The target was D-aminoacyl-tRNA deacylase from Halorhodospira halophila.

Target sequence: MITVIQRTGSARVRVGGEVVGEIERGLVALVCAVHGDGSAQAQRLAERVLGYRVFPDAEGRMNGSALDLGCGVLAVPQFTLAADTRKGMRPSFGPAADPQTGQALFETFLEALRERATGPVASGVFGADMQVELVNDGPVTFWLEAPPRPAGPV

Starting minibinder: NKEKEEKYAVKNIRYVLRGHRLEFKKVKKDEKLLRNAVKRAQRIIPIFRKQAKEMDNKEFKKLLKQLEKLLKKMEKVLKKLEKASKQ

Predicted starting complex, target first:
């Protein structure tokens, strides 16, 4: 399961002009499930989003997490993150999970955020035409992953 | 540099308070979502109480009191929803 996180001062998602999710200072997490993902990947990715140190301390070093500071997380489903862009000008989305699996894993990811966060949790709407409004504060952008694993610990 | 650390902490708790107010407005009629929002606010308050002890900053303490009042309001609304669901 993959995400692109962006640090923001405030952010919101609109559907048909209506705000369906919003936060103050925090992270926008654009999220995609890929083939082979399960609930473990969604839960692990939520842990990584909350725990990844992307906020500056008083000395300007990235030592603070959303968990540490109580920052918001706005989760946005974004299947285009699974695009294979290595060749040509036409994106291929074959690596993305099917829509039903993608929706279920997005909801698992969202629930994992809700259960673990110390700050507000909001979301977009899976499958909707969304307008995502943010100002990237930094800028700070990270690609985070929780890839599928072989069966059992290795 | 205590002055930088205090300014940063005040800015942060101000954003956190605004964020929890927004979330409460959105979820106040949904028992499950409000219950989880209450738990998230309960997790951050001990962190800010520790910061308040480490610094003597009036603005930070004022904002922390407002966040604690918000949590009490959220808990009251949650109790009403839980009681209504039993009837």
């Amino acid at each position: 399961m993959i995400t692109v996180i962006q640090r923001t001062g405030s952010a919101r998602v609109r559907v048909g002009g209506e705000v369906v999710g919003e936060i103050e200072r925090g992270l926008v997490a654009l999220v995609c499930a890929v083939h082979g993902d399960g609930s473990a990947q969604a839960q692990r990715l939520a842990e990584r989003v909350l725990g990844y140190r992307v906020f500056p301390d008083a000395e300007g070093r990235m030592n603070g997490s959303a968990l540490d500071l109580g920052c918001g997380v706005l989760a946005v489903p974004q299947f285009t993150l699974a695009a294979d862009t290595r060749k040509g000008m036409r994106p291929s989305f074959g690596p993305a999970a099917d829509p039903q699996t993608g929706q279920a894993l997005f909801e698992t990811f969202l629930e994992a955020l809700r259960e673990r966060a110390t700050g507000p949790v909001a979301s977009g709407v899976f499958g909707a035409d969304m307008q995502v409004e943010l100002v990237n504060d930094g800028p700070v952008t990270f690609w985070l992953e929780a890839p599928p694993r072989p069966a059992g610990p290795v | 540099n205590k002055e930088k650390e205090e300014k940063y902490a005040v800015k942060n708790i101000r954003y956190v308070l605004r964020g929890h107010r927004l979330e409460f407005k959105k979820v106040k009629k949904d028992e499950k979502l409000l219950r989880n929002a209450v738990k998230r606010a309960q997790r951050i308050i001990p962190i800010f109480r520790k910061q308040a002890k480490e610094m003597d900053n009036k603005e930070f303490k004022k904002l922390l009191k407002q966040l604690e009042k918000l949590l009490k309001k959220m808990e009251k609304v949650l109790k009403k929803l839980e009681k209504a669901s039993k009837q």

All structures and binding effects here were computed rather than measured, and they could be mistaken.

The first mutant carried Y15->R in the binder's first helix, where the tyrosine had rested against target R25. Basically, the swap pushed predicted binding far downward, and the starting design remained the incumbent, or best design so far. The arginine still reached R25, but now set one positive charge beside another. Repulsion was the likely cost, perhaps along with the loss of a flat ring for the target's arginine to lie against.

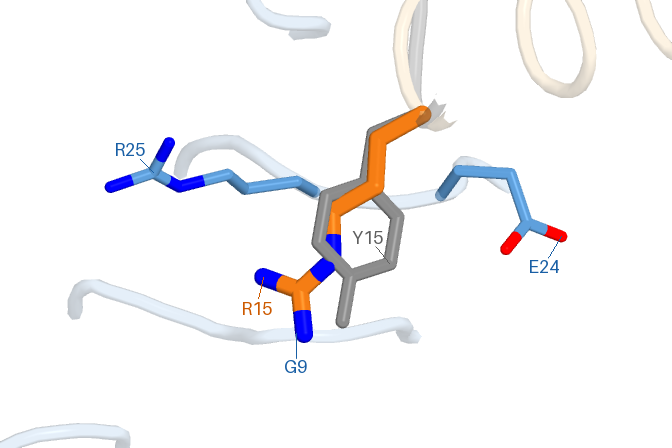
Y15->R near target E24 and R25, with the old side chain in gray, the new one in orange and target residues in blue. Throughout, dashed lines are the polar contacts of just the one model drawn; the text goes by what most predictions agree on, which may be fewer bonds.

Next came E5->K + E23->K + I44->F. Binder E5 had touched target A58 near the like-charged E59, E23 had met target P120 and hydrogen-bonded to the V121 backbone, and I44 had leaned on target G70 and T118. The trio on the binder: predicted binding far down vs. the incumbent. No reliable pose emerged, so there were no new contacts to read and no way to divide the blame.

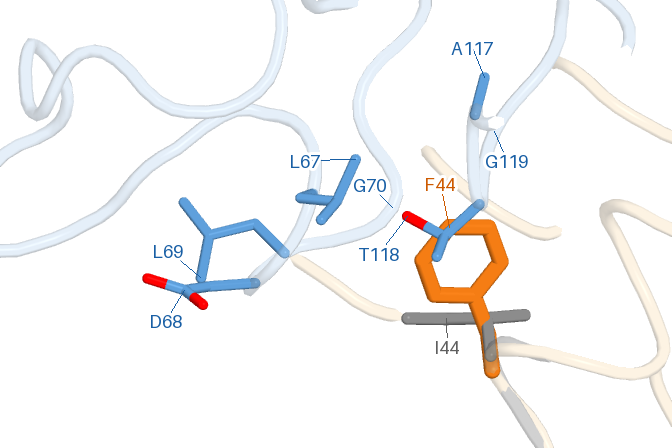
I44->F overlaid on the incumbent's pose, near target L69, G70 and T118.

N36->W changed a residue in the binder's second helix that had only grazed target E111 and R114. The tryptophan, when placed in the incumbent, left modelled binding about where it was and was not kept. It lay against target R114 and E115, while binder R40 stopped leaning on R114. The ring may simply have traded one contact for another.

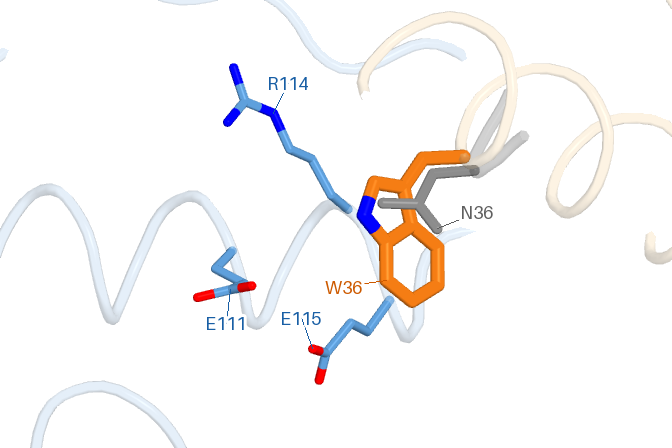
N36->W beside target E111, R114 and E115.

I44->Q replaced the second-helix isoleucine that sat against target G70 and T118. Basically, this one swap drove predicted binding sharply downward, and the binder had no dependable placement. The snug nonpolar contact probably mattered, since a glutamine buried there would have to shed water, possibly without finding a hydrogen-bond partner.

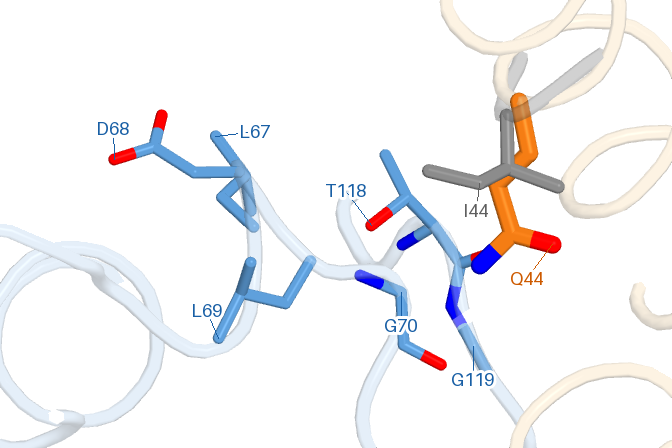
I44->Q overlaid on the incumbent's pose, near target L69, G70 and T118.

In K26->G + N36->H, the binder's lysine had brushed target V19, and its asparagine had made only slight contact with target E111 and R114. The pair on the binder: predicted binding up, making this mutant the incumbent. G26 had no lasting contact, while H36 hydrogen-bonded to target E111 and rested against R114. A ring that could also donate a hydrogen bond plausibly suited those neighboring charges, though neither swap was tested alone.

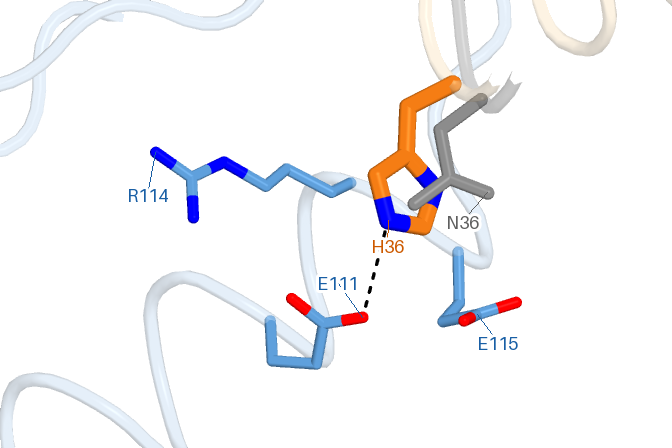
N36->H beside target E111, R114 and E115.

V16->N + E23->V altered the binder's first helix, where the valine had covered target G70 and the glutamate had engaged target P120 and the V121 backbone. These swaps, when placed in the incumbent, shifted predicted binding very unfavorably. The complex could not be modelled with confidence. One swap made a nonpolar contact polar and the other removed a hydrogen-bonding group, so either could have been responsible.

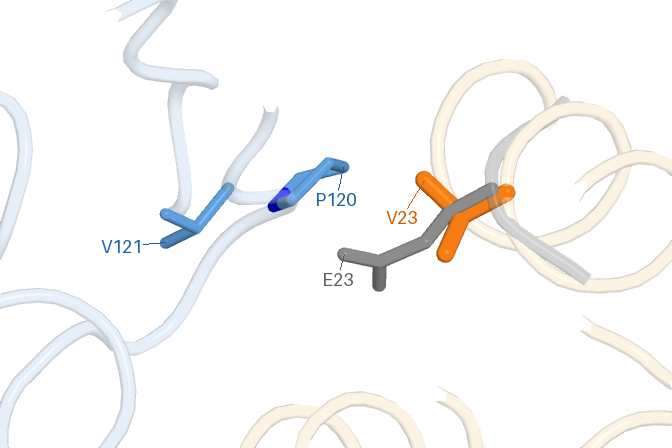
E23->V overlaid on the incumbent's pose, near target P120 and V121.

The next mutant was Y8->I + V16->Y + R40->E. Binder Y8 had spread across target P56, D57, A58 and L69, V16 had met target G70, and R40 had hydrogen-bonded to the backbone of target R114 and G119. Basically, the combination sent expected binding steeply downward, leaving no credible pose. Glutamate could not donate hydrogen bonds to backbone carbonyls as arginine could, but losing the ring at 8 or crowding position 16 may also have hurt.

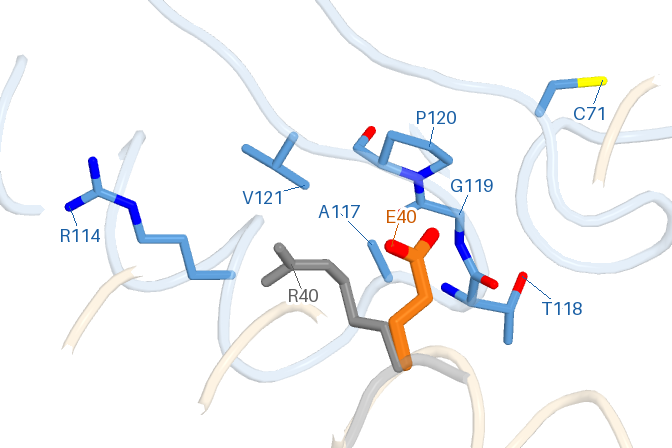
R40->E overlaid on the incumbent's pose, near target R114, G119 and V121.

H20->Y changed a first-helix residue that had rested against target G119. H20->Y on the binder: predicted binding up, and the tyrosine was carried forward into a new incumbent. It covered both G119 and P120 of the target and hydrogen-bonded to the T118 backbone, although binder E23 lost its bond to target V121. A longer ring with a hydroxyl tip seemed well matched to this loop, where glycine left the backbone accessible and proline offered a nonpolar face.

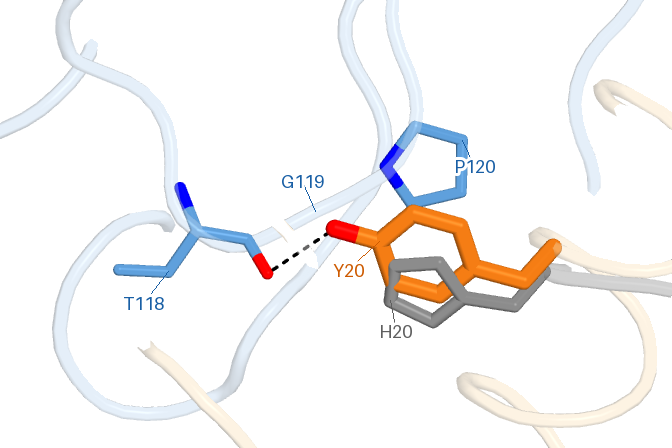
H20->Y beside target T118, G119 and P120.

Then came L22->K + H36->A + R43->K. Binder L22 had touched target E22 and I23, H36 had bonded to target E111, and R43 had bonded to the backbone of target E115 and A117. The set, when placed in the incumbent, left predicted binding essentially unchanged and was not adopted. K22 formed salt bridges with target E22 and E24 but sat near the positive target R12. A36 gave up the E111 bond, and K43 added one to the target's R116 backbone. Gains and losses may have cancelled.

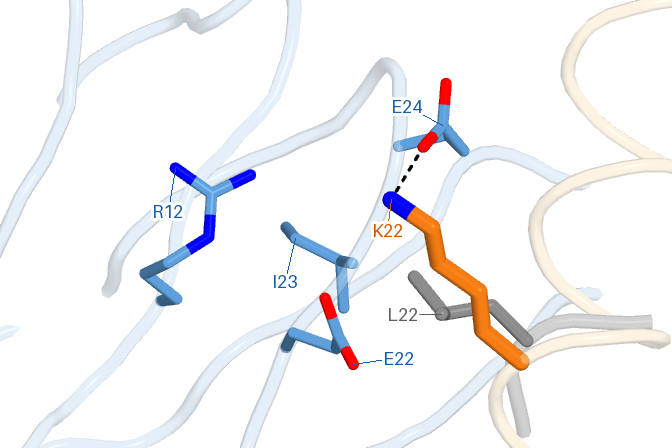
L22->K among target R12, E22, I23 and E24.

G26->R put a long side chain where the binder's glycine had made no regular contact with the target. Basically, it pushed modelled binding nowhere, and the glycine stayed. The arginine lay along target V19, V20 and G21, bonded to the V19 backbone and formed a salt bridge with target E22. The contacts did not explain the flat result, though exposed polar pairings often repay little more than the cost of displacing water and fixing a flexible side chain.

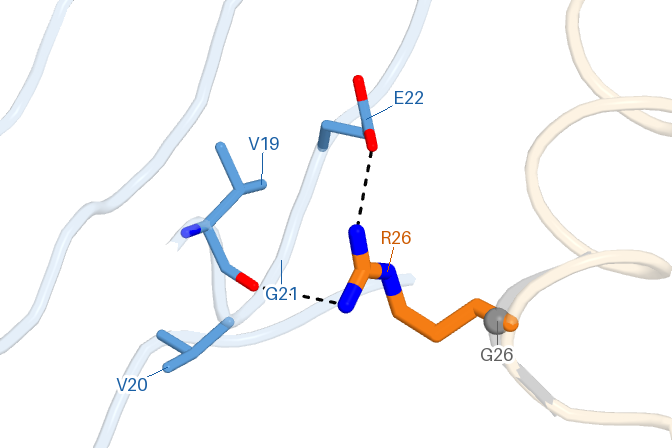
G26->R beside target V19, V20, G21 and E22.

Y15->L + Y20->Q + H36->E replaced binder rings that had met target R25, the target's T118 to P120 loop, and target E111, R114 and E115, respectively. These swaps on the binder: predicted binding far below the incumbent's. No trustworthy pose was found. Lost ring contacts could have contributed, as could a glutamate placed near the target's acidic E111 and E115.

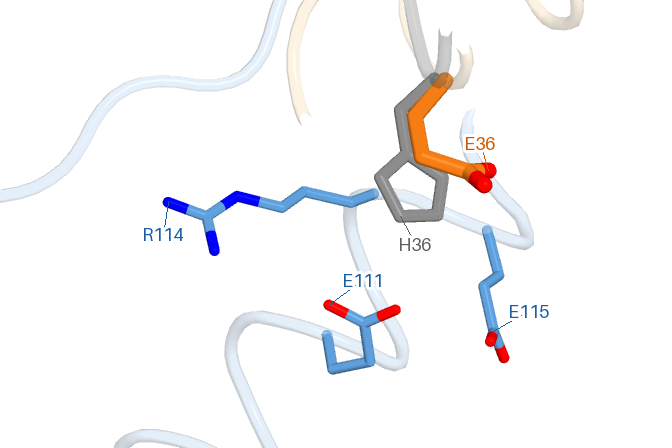
H36->E overlaid on the incumbent's pose, near target E111, R114 and E115.

In V16->A + R18->Y + L33->F, the original binder residues had lain against target G70, E24 and R114, in that order. The combination, when placed in the incumbent, moved predicted binding strongly in the unfavorable direction. Its placement was too uncertain for contacts to be read. A gap at 16, a missing positive charge beside target E24 and extra bulk at 33 were all possible causes.

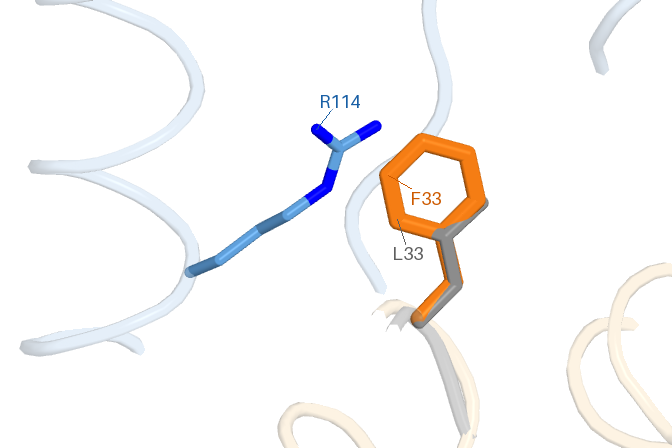
L33->F beside target R114.

N12->L + Y15->K + R40->Q followed. Binder N12 had hydrogen-bonded to target R25 and the L69 backbone, Y15 had leaned on R25, and R40 had bonded to the backbone of target R114 and G119. Basically, the swaps pulled computed binding a long way downward, again without a settled pose. Leucine could not make the asparagine's bonds, lysine brought positive charge toward R25, and glutamine had less reach than arginine. Their separate effects were unknown.

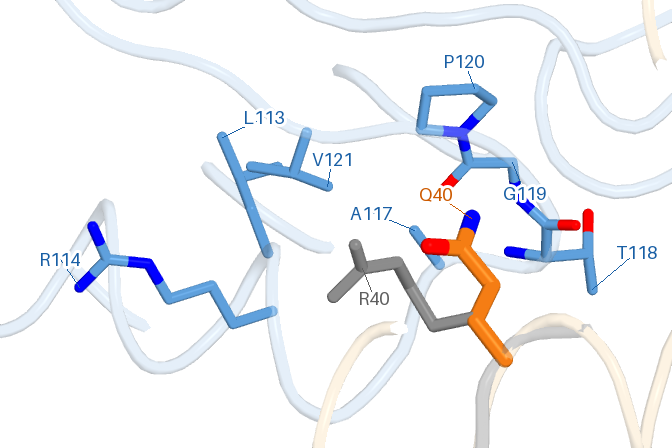
R40->Q overlaid on the incumbent's pose, near target R114, G119 and V121.

Y8->L + Y15->F + V16->G trimmed first-helix residues of the binder that had contacted target P56 to A58, R25 and G70, respectively. The trio on the binder: expected binding far down vs. the incumbent. L8 kept only target D57, F15 touched target E24 and R25, and G16 merely skimmed target P120. Binder N12 also lost its bond to the target's L69 backbone. The smaller side chains probably loosened the helix's fit, and glycine may have weakened the helix itself.

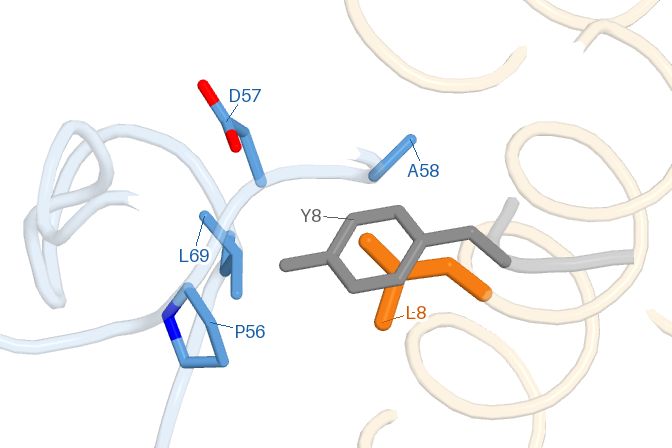
Y8->L near target P56, D57, A58 and L69.

With Y15->R + V16->M + I44->V, the binder changed at residues that had met target R25, G70, and both G70 and T118, respectively. These swaps, when placed in the incumbent, shifted predicted binding unfavorably. R15 again faced the like-charged target R25, M16 reached target L69 as well as G70, and V44 kept only T118. The binder's N12 and H36 lost their bonds to target L69 and E111. The drop was milder than for Y15->R alone in the starting design, so the other swaps or the changed background may have softened it.

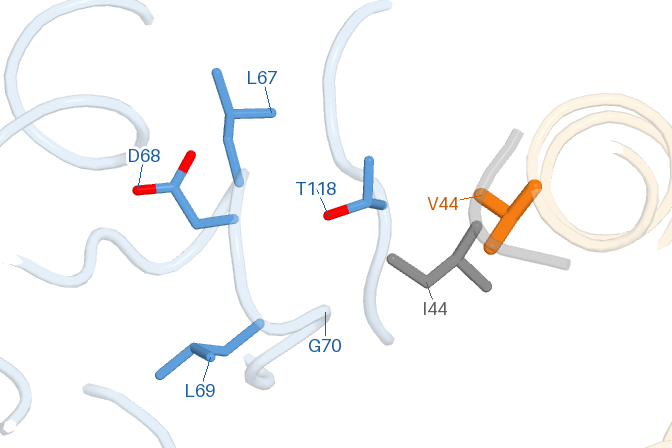
I44->V near target L69, G70 and T118.

The next mutant was E5->K + Y8->F + R43->K. Binder E5 had touched target A58 close to the acidic E59, Y8 had covered target P56 to A58 and bonded to the P56 backbone, and R43 had bonded to the backbone of target E115 and A117. Basically, the set pushed predicted binding upward, and it became the incumbent. K5 hardly met the target but removed the like-charge pairing. F8 lost the hydrogen bond yet kept the ring contacts and reached target L69, while K43 added a bond to the target's R116 backbone. Any of these could have helped. E5->K and R43->K had each appeared in a mutant that did not improve, which showed how little a group's result said about one member.

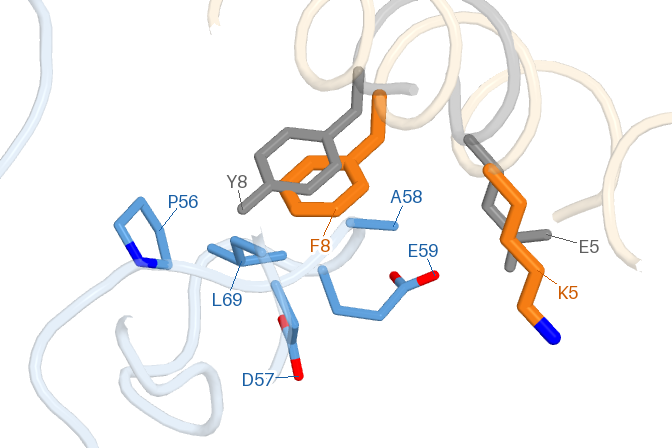
Y8->F and E5->K near target P56, D57, A58, E59 and L69.

N1->E + E23->Q + I44->L changed binder residues that had grazed target E59, rested on target P120 and leaned against target T118, respectively. The swaps on the binder: predicted binding far down vs. the incumbent, with no convincing pose. E1 may have been repelled by target E59, and even the modest changes in charge at 23 or branching at 44 could have disturbed the fit.

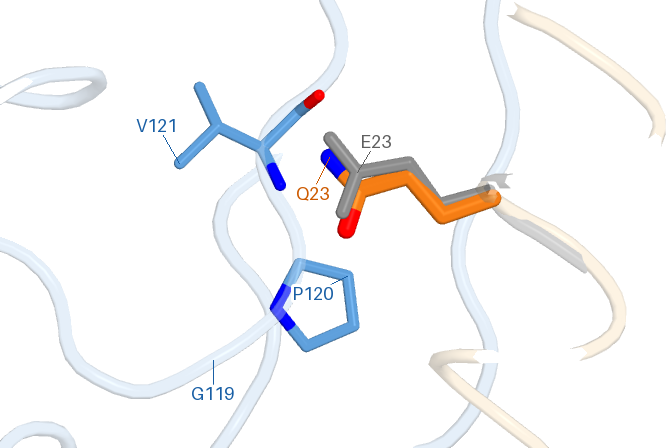
E23->Q overlaid on the incumbent's pose, near target G119, P120 and V121.

The best design overall carried E5->K + Y8->F + H20->Y + K26->G + N36->H + R43->K. It had a confidently modelled interface and was predicted to bind far better than the start.

Final minibinder: NKEKKEKFAVKNIRYVLRGYRLEFKGVKKDEKLLRHAVKRAQKIIPIFRKQAKEMDNKEFKKLLKQLEKLLKKMEKVLKKLEKASKQ

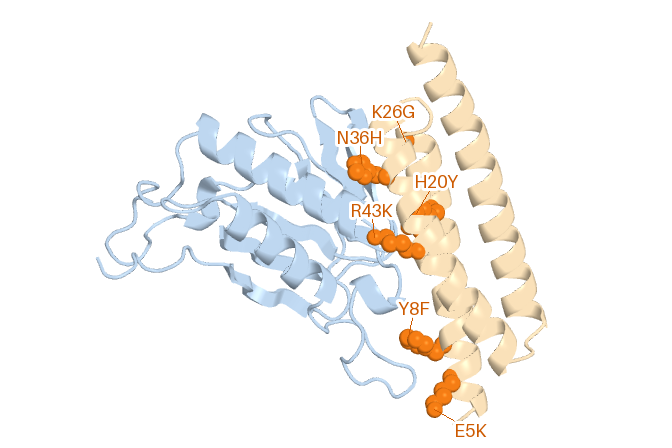
The final complex, with the target in pale blue, the binder in pale orange and side chains that differ from the start as orange spheres.

Taken together, the predictions favored a binder that fitted closely against the target's loops and hydrogen-bonded to their exposed backbone. On the first helix, they favored an aromatic ring at 8 over target P56 to A58 and L69, tyrosine at 15 against target R25, and tyrosine at 20 along target T118 to P120. On the second, they favored isoleucine at 44 against target T118. Single swaps supported the choices at 15, 20 and 44 most directly.

Mixed mutants gave weaker support for keeping the binder's N12 bonded to target R25 and L69, a compact V16 over target G70, E23 at target P120, and R40 reaching the backbone of target R114 and G119. The best design also used lysine at 43 along the backbone of target E115 to A117, histidine at 36 by target E111, and salt bridges from binder R18 and K32 to target E24 and E111. Positions 22, 26 and 36 appeared more tolerant, and extra contacts there did not reliably raise predicted binding.

The predictions argued most clearly against a positive charge facing target R25 and a polar side chain at binder position 44. Every mutant that altered 16, 23 or 40 also fared worse, though always with other swaps present.